# Nanobody changes at the interface with an XRE family transcriptional regulator

Target, an XRE family transcriptional regulator: MDKDLAHRNILSRFYQALDDLIAKKIIRGVNTYCRLYGIDRRNLTKQREDLSRSIFDVSWLVPLVSVYNISATWLLTGTGEMYT

Starting nanobody, numbered sequentially: EVQLVESGGGLVQPGGSLRLSCAASGRISSGMILAWFRQAPGQEREFVAGIVLIFGNKLYADSVRGRFTNSRDNSKNTLYLQMNSLRAEDTAVYYCAAIVNVPDVDDIGESSVDYWGQGTLVTVSS

A model of the two together, with the target as the first chain:
């Protein structure tokens, strides 16, 4: 797997998990995630529009794992289940 | 089970300052918000300020923004509220609160709170 594909796949799973939290009404929207965890919503949106961009911050992953029980293994590798 | 104990309330003149403390103990997780609420006579308890523990992001009600500063000590067991430029309308019982999860940060209110402290009275009066 090349590095660019690995980067895009991790980000794709980040946004998939975020969307799932919203669909389950665990958070109301992307703005909730951004305001709680100090993430610039514009950057999060721009990174989603082009997964190859390098404005992603790895700290964006941390609340998914620490607060919302998203699997770190699944986020990084795509293996296993989304939730722990 | 989280235990919250406030201190530092008292009588202060308008324009004055006070610093409130909240000692937090028990099962405190990094996903929680530690917050200050206040209740004036005849009113519901209203959100004042909060800290999201995981990265320390700070939240403020519009009525106190610029005058109040919340903070957390390096040992992470004490929450502070520095209140400056106090006004008569700031008179209230101030409560420390712990919120386990909030689905909408714009709707943080009394019903969001999972654990309350006992309250400390702040009176702003000449």
């Amino acid at each position: 797997m090349d590095k660019d594909l690995a980067h895009r796949n991790i980000l794709s799973r980040f946004y998939q998990a975020l969307d799932d939290l919203i669909a389950k009404k665990i958070i109301r929207g992307v703005n909730t995630y951004c305001r709680l965890y100090g993430i610039d919503r514009r950057n999060l949106t721009k990174q989603r529009e082009d997964l190859s961009r390098s404005i992603f911050d790895v700290s964006w992953l941390v609340p998914l794992v620490s607060v919302y029980n998203i699997s770190a293994t699944w986020l990084l590798t795509g293996t296993g289940e989304m939730y722990t | 089970e989280v235990q919250l104990v406030e201190s530092g309330g008292g009588l202060v003149q308008p324009g004055g300052s006070l610093r409130l403390s909240c000692a937090a103990s028990g099962r405190i997780s990094s996903g929680m918000i530690l917050a200050w609420f206040r209740q004036a006579p005849g009113q519901e308890r209203e959100f004042v300020a909060g800290i999201v523990l995981i990265f320390g992001n700070k939240l403020y009600a519009d009525s106190v923004r610029g005058r109040f500063t919340n903070s957390r000590d390096n040992s992470k067991n004490t929450l502070y509220l520095q209140m400056n430029s106090l006004r008569a309308e700031d008179t209230a019982v101030y409560y420390c609160a712990a919120i386990v999860n909030v689905p909408d940060v714009d709707d943080i209110g009394e019903s969001s709170v999972d654990y309350w402290g006992q309250g400390t009275l702040v009176t702003v009066s000449s």

All structures here were modeled, so every binding effect is a prediction rather than a measurement.

## CDR2 and CDR3 against the target helices

The first step, p.Phe55Pro, replaced a CDR2 ring that lay against target Tyr37, Val62 and Pro63. The variant was expected to be a far weaker binder than the starting design. It had no reliable pose, probably because proline could not cover this hydrophobic patch and constrained the loop.

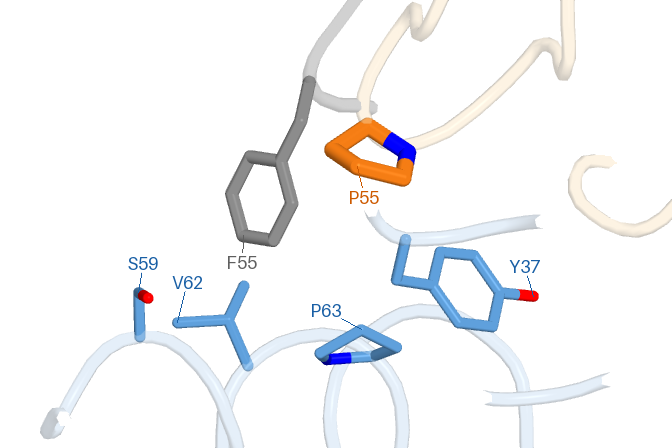
Close-up of p.Phe55Pro with target Tyr37, Val62 and Pro63, showing the old side chain in gray, the new one in orange and target residues in blue. The close-ups each come from a single predicted structure, whose polar contacts are dashed; the text follows the consensus of the predictions, so the two can differ.

In CDR3, p.Asn101Leu changed a residue with no consistent target contact. This was predicted to improve binding and was carried forward. Leucine rested against target Tyr68, and its nonpolar side chain likely suited that ring better than an amide had.

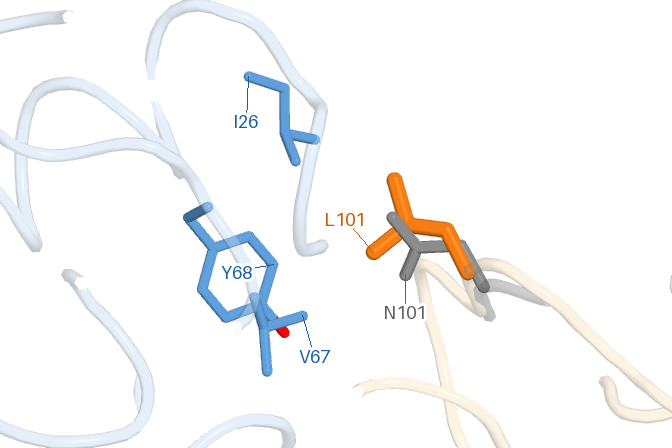
Position 101 in p.Asn101Leu, with target Ile26, Val67 and Tyr68.

Next came p.Gly31Ser + p.Val102Phe. The CDR1 glycine had grazed target Val67, while the CDR3 valine had leaned on target Leu36. The pair was expected to reduce affinity sharply. No dependable pose emerged; the phenyl ring may have been too large, but neither change was tested alone.

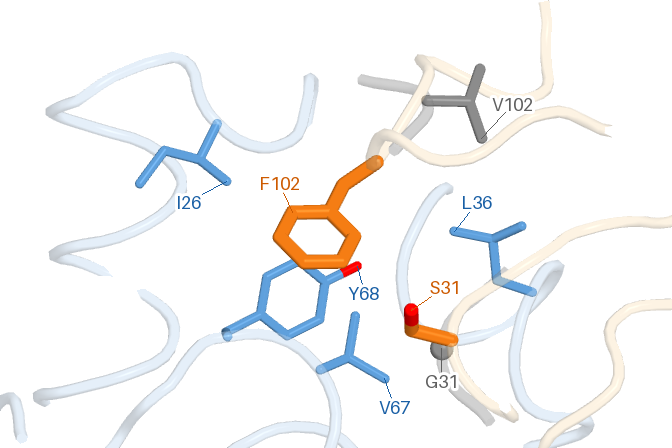
The p.Gly31Ser + p.Val102Phe sites, with target Leu36, Val67 and Tyr68.

The CDR2 change p.Asn57Gly removed a side chain that hydrogen-bonded to the backbone of target Arg35. Binding was predicted to be severely impaired, and the complex could not be modeled with confidence. Losing that polar anchor, perhaps along with some loop rigidity, was the likely cause.

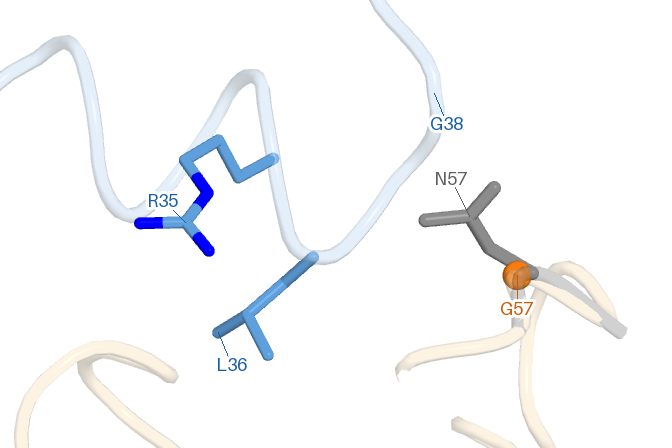
The p.Asn57Gly variant laid onto the earlier pose, with target Arg35, Leu36 and Gly38.

In p.Val52Phe + p.Asp106Trp, the CDR2 valine had contacted target Leu36 and Tyr37, and the CDR3 aspartate had formed a salt bridge with target Arg35. A much weaker binder was expected. Its placement was uncertain, and either the added bulk or the lost charge could have been responsible.

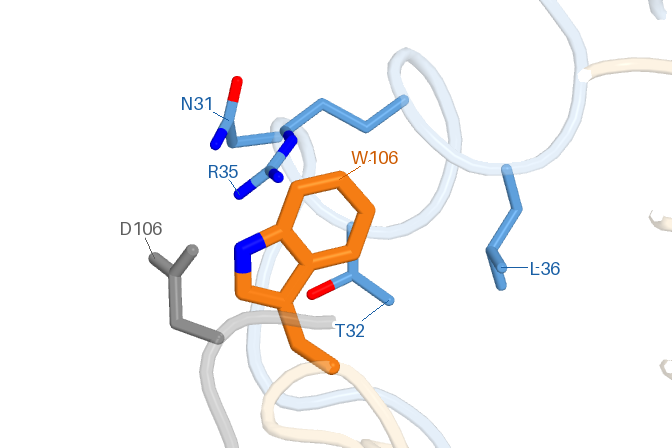
The p.Asp106Trp change laid onto the earlier pose, with target Thr32, Arg35 and Leu36.

## CDR3 beside the target's Arg28 loop

Nanobody Asp104 both packed against target Arg28 and formed a salt bridge with it before p.Asp104Thr. Predicted affinity was essentially unchanged, and the change was not kept. Threonine preserved the packing alone, suggesting that this charge pair contributed little.

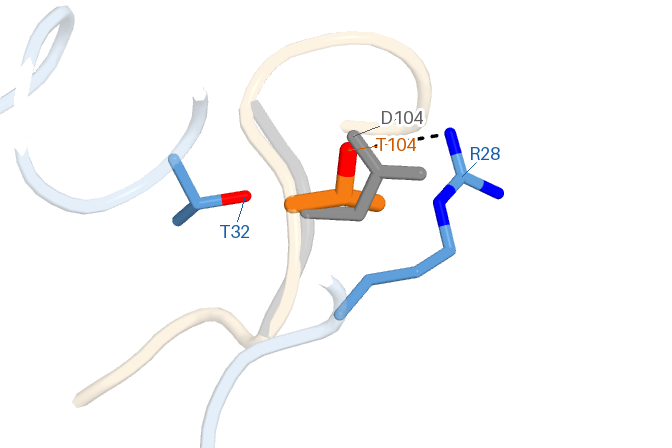
Close-up of p.Asp104Thr with target Arg28 and Thr32.

The neighboring change, p.Pro103Arg, replaced a residue whose backbone hydrogen-bonded to the backbone of target Arg28 and to target Thr32. It was expected to enhance affinity, and the variant became the best design so far. Arginine kept the Arg28 bond and added one to the backbone of target Lys25. Nanobody Val105 took over bonding to target Thr32 and packed against it, while nanobody Ile54 lost target Val62. A side chain long enough to reach along the target loop probably helped.

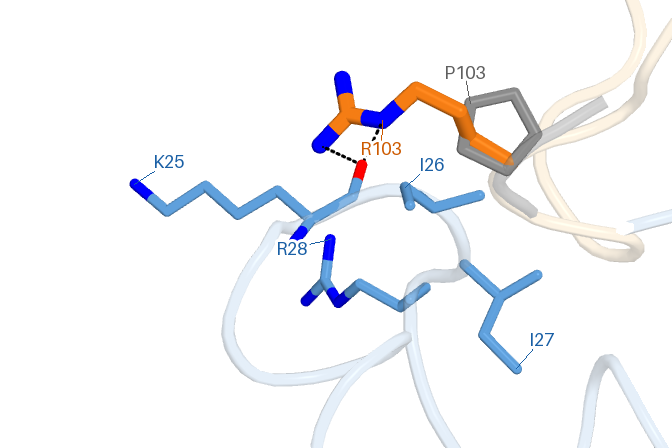
Position 103 in p.Pro103Arg, with target Lys25, Ile26, Ile27 and Arg28.

## CDR1 at the interface edge

The step p.Ser30Pro altered a residue that had no steady partner on the target. Binding was predicted to stay about the same, so serine remained. Proline only brushed target Ser66, consistent with a peripheral position.

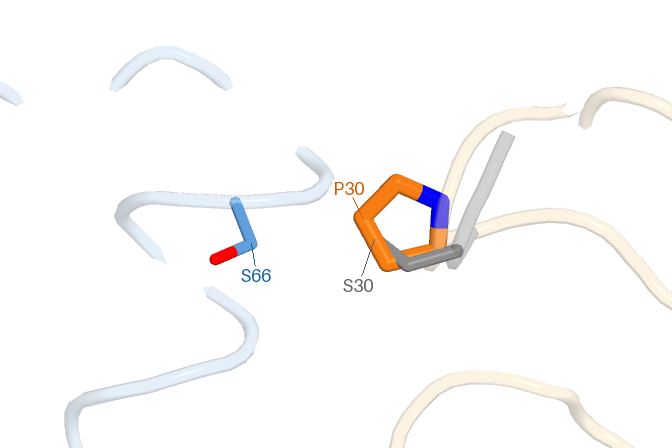
Close-up of p.Ser30Pro with target Ser66.

With p.Gly31Val, the glycine that skimmed target Val67 gained a branched side chain. The variant was expected to bind comparably and was set aside. Valine found no stable contact. Nanobody Met32, Ile54 and Arg103 gained packing on target Leu36, Val62 and Lys25, respectively, while nanobody Leu101 and Val102 lost theirs. These shifts may have canceled out.

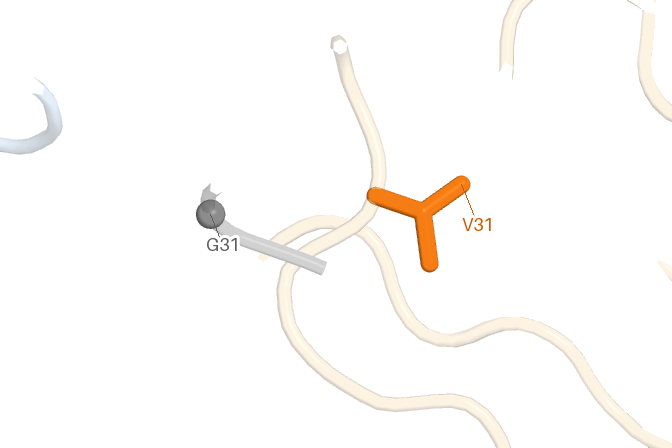
The p.Gly31Val site, with the old binder laid onto the new pose and no target residue close enough to draw.

## CDR2 and CDR3 around target Arg28, Leu36 and Tyr37

The pair p.Phe55Tyr + p.Asp104Gly altered the ring covering target Tyr37, Ser59, Val62 and Pro63, and the aspartate paired with target Arg28. It was predicted to impair binding. Tyrosine hydrogen-bonded to the backbone of target Ser59, while glycine made only glancing contacts with target Lys25 and Ile26. The pose shifted, and despite new contacts elsewhere, CDR3 lost its packing on target Tyr68 and its bond to target Lys25. Glycine may have loosened the loop, although the hydroxyl could also have moved the pose.

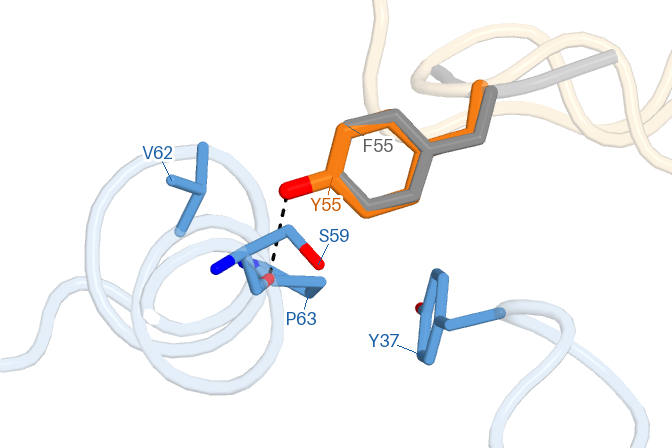
The p.Phe55Tyr change, with target Tyr37, Ser59, Val62 and Pro63.

Tested alone, p.Val52Phe enlarged the residue nestled against target Leu36 and Tyr37. Affinity was expected to fall steeply. The ring scarcely reached target Leu36, nanobody Val102 lost that same partner, and the hydrogen bonds from nanobody Asn57 and Val105 disappeared. Phenylalanine apparently did not fit, which could also explain the earlier result with p.Asp106Trp.

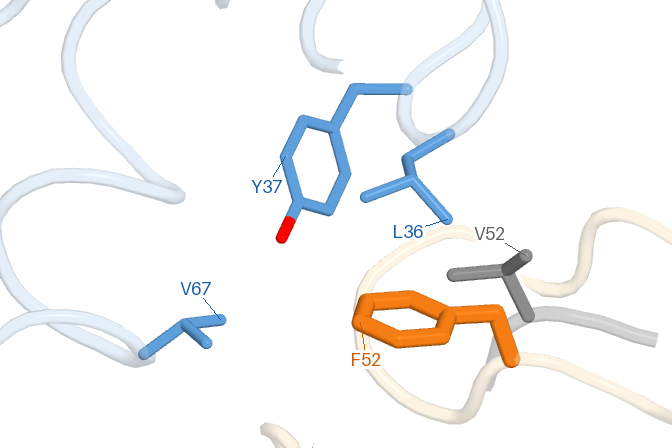
Close-up of p.Val52Phe with target Leu36, Tyr37 and Val67.

Further along CDR2, p.Leu59Tyr replaced a residue in light contact with target Arg35 and Leu36. The model predicted greatly impaired binding. Tyrosine hydrogen-bonded to the backbone of target Arg35, but nanobody Val105 lost its contacts with target Thr32, which bonded to nanobody Arg103 instead. These modest exchanges did not explain so large an effect.

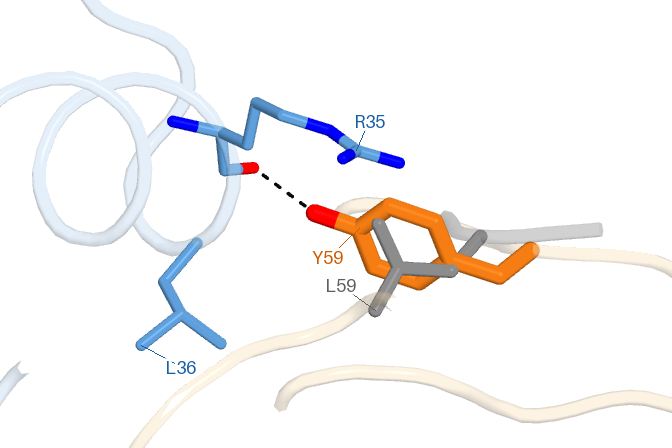
Position 59 in p.Leu59Tyr, with target Arg35 and Leu36.

Before p.Ile54Val + p.Asn57Tyr, the CDR2 isoleucine had touched target Tyr37 and Pro63, and the asparagine had bonded to the backbone of target Arg35 and contacted target Leu36. This variant was expected to be a weaker binder. Valine retained only target Tyr37, and tyrosine lay against target Arg35 and Gly38 without the hydrogen bond. Losing that bond plausibly mattered, as it had appeared to with glycine.

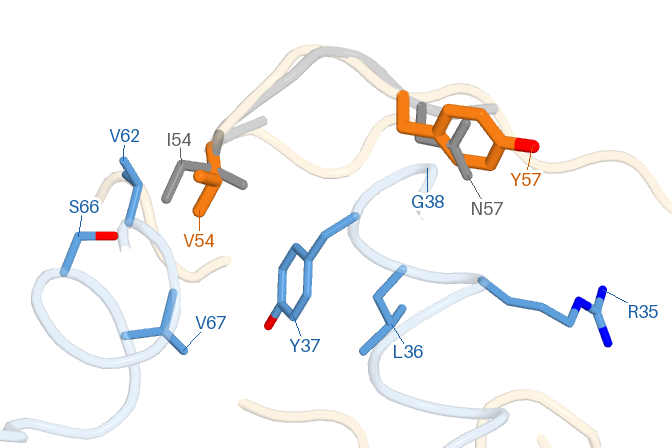
The p.Ile54Val + p.Asn57Tyr sites, with target Arg35, Tyr37, Gly38 and Val62.

The step p.Ile54Leu + p.Arg103Tyr changed the same isoleucine, on target Tyr37 and Pro63, and the arginine bonded to the backbones of target Lys25 and Arg28. A stronger binder was expected, and both changes were carried forward. Leucine added target Val62. Tyrosine kept the backbone bond to target Arg28 and spread across target Lys25, Ile27 and Arg28. Its uncharged ring may have suited this basic loop better than arginine, though this step did not separate the two changes.

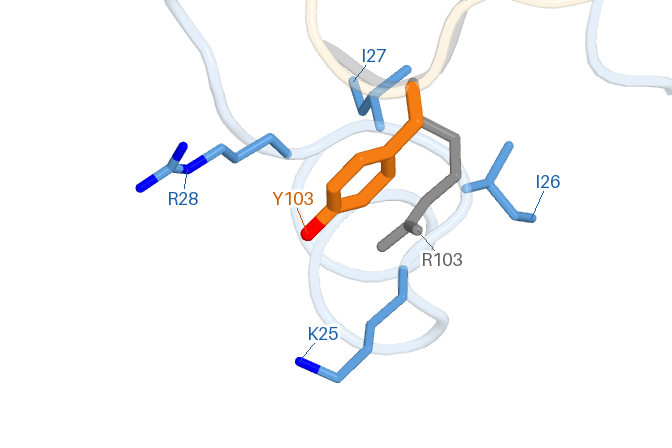
The p.Arg103Tyr change, with target Lys25, Ile26, Ile27 and Arg28.

## CDR1 and CDR2 near the target's Val62 helix

In p.Ile33Val + p.Phe55Met, the CDR1 isoleucine had lightly touched target Leu36, and the phenylalanine had covered target Tyr37, Ser59, Val62 and Pro63. Little change in affinity was expected, and neither was retained. Valine made no steady contact, while methionine kept all the ring's partners except Ser59. Nanobody Leu54 and Asn57 gained target Ser66 and Leu36, respectively. Hydrophobic coverage at position 55 thus seemed to matter more than aromaticity.

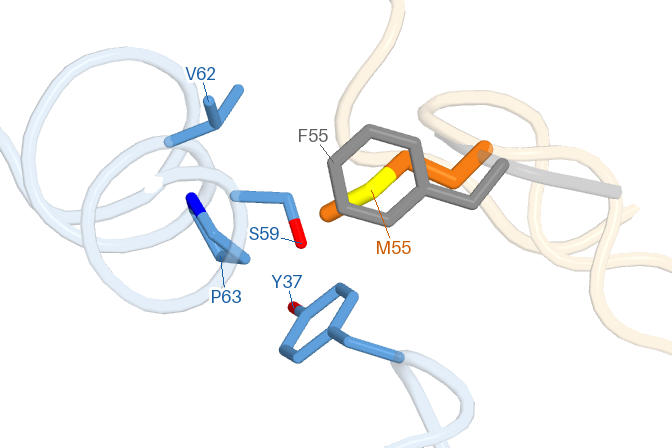
Close-up of p.Phe55Met with target Tyr37, Ser59, Val62 and Pro63.

The combination p.Gly31Ser + p.Leu54Tyr replaced the glycine bordering target Val67 and the leucine on target Tyr37, Val62 and Pro63. It was expected to reduce affinity. Serine packed against target Val67, while tyrosine left target Tyr37 and Pro63 and hydrogen-bonded to target Ser66. The ring may have fitted the patch poorly, although serine's share was unresolved.

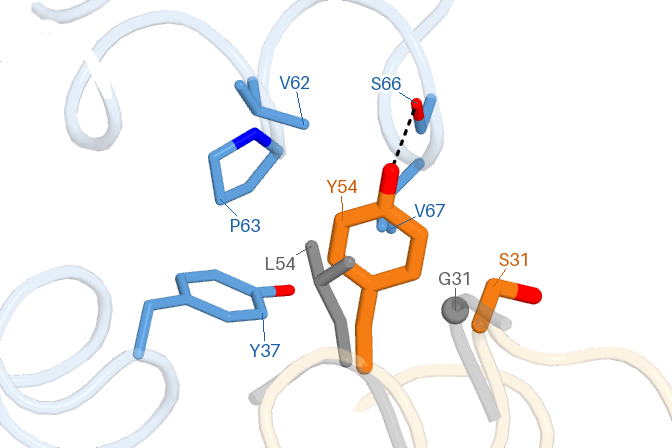
The p.Gly31Ser + p.Leu54Tyr sites, with target Tyr37, Val62, Ser66 and Val67.

On its own, p.Leu54Val shortened the leucine spanning target Tyr37, Val62 and Pro63. Predicted binding was about level with the best design so far, which kept leucine. Valine touched only target Tyr37, so the other contacts seemed dispensable. This pointed to nanobody Tyr103 as the main source of the earlier paired gain, and to nanobody Tyr57 as the liability alongside p.Ile54Val.

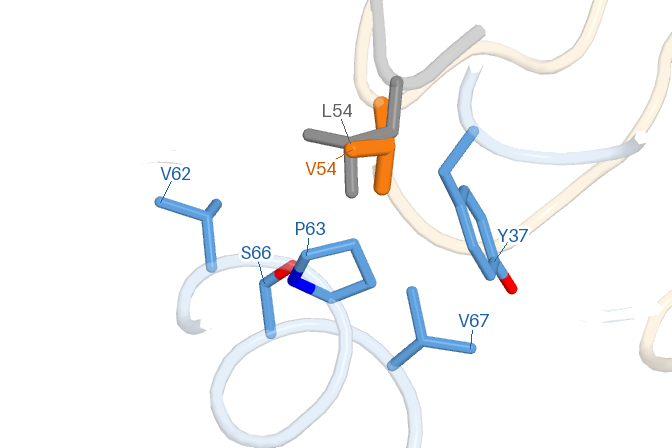
Position 54 in p.Leu54Val, with target Tyr37, Val62 and Pro63.

The pair p.Leu54Tyr + p.Asn57Glu replaced that leucine and the asparagine bonded to the backbone of target Arg35. Impaired binding was predicted. Tyrosine contacted target Tyr37 and Pro63, and glutamate traded the backbone bond for a salt bridge with target Arg35. Nanobody Val52 lost target Tyr37, and nanobody Phe55 moved from target Val62 and Pro63 toward Gly38. Either change could have displaced CDR2.

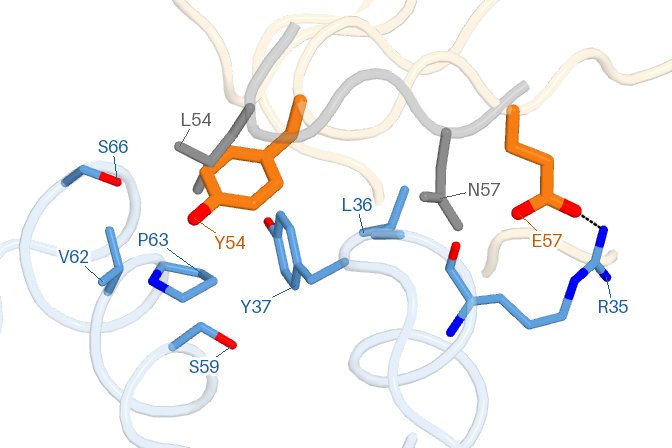
The p.Leu54Tyr + p.Asn57Glu sites, with target Arg35, Tyr37, Val62 and Pro63.

## The interface as a whole

The best design overall carried p.Ile54Leu + p.Asn101Leu + p.Pro103Tyr. It had a confidently modeled interface and was expected to be a far stronger binder than the starting nanobody.

Final sequence: EVQLVESGGGLVQPGGSLRLSCAASGRISSGMILAWFRQAPGQEREFVAGIVLLFGNKLYADSVRGRFTNSRDNSKNTLYLQMNSLRAEDTAVYYCAAIVLVYDVDDIGESSVDYWGQGTLVTVSS

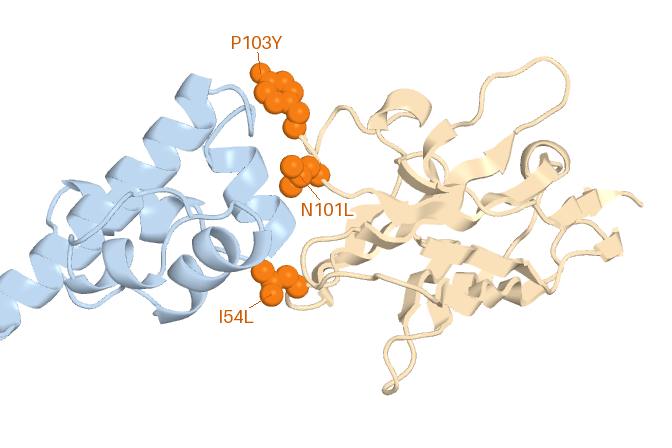
The whole final complex, with the target in pale blue, the binder in pale orange and side chains that differ from the start as orange spheres.

The predictions favored hydrophobic CDR2 residues over target Leu36, Tyr37, Val62 and Pro63: a compact valine at nanobody position 52, an aliphatic residue at 54, and phenylalanine or methionine at 55. They also favored asparagine at 57, bonded to the backbone of target Arg35.

In CDR3, the models preferred Leu101 against target Tyr68 and Tyr103 along the target's Lys25 to Arg28 loop. Nanobody Val102 and Val105 covered target Leu36, and nanobody Asp106 paired with target Arg35, though none was varied alone. Position 104 did not need its charge, and CDR1 offered no predicted gain.

The clearest changes to avoid, by prediction, were phenylalanine at nanobody position 52, proline at 55, glycine at 57 and tyrosine at 59. Tyrosine at 54 and larger residues at 57, 102 or 106 were disfavored only in pairs. A new hydrogen bond or salt bridge did not raise predicted affinity where the surrounding packing was disturbed.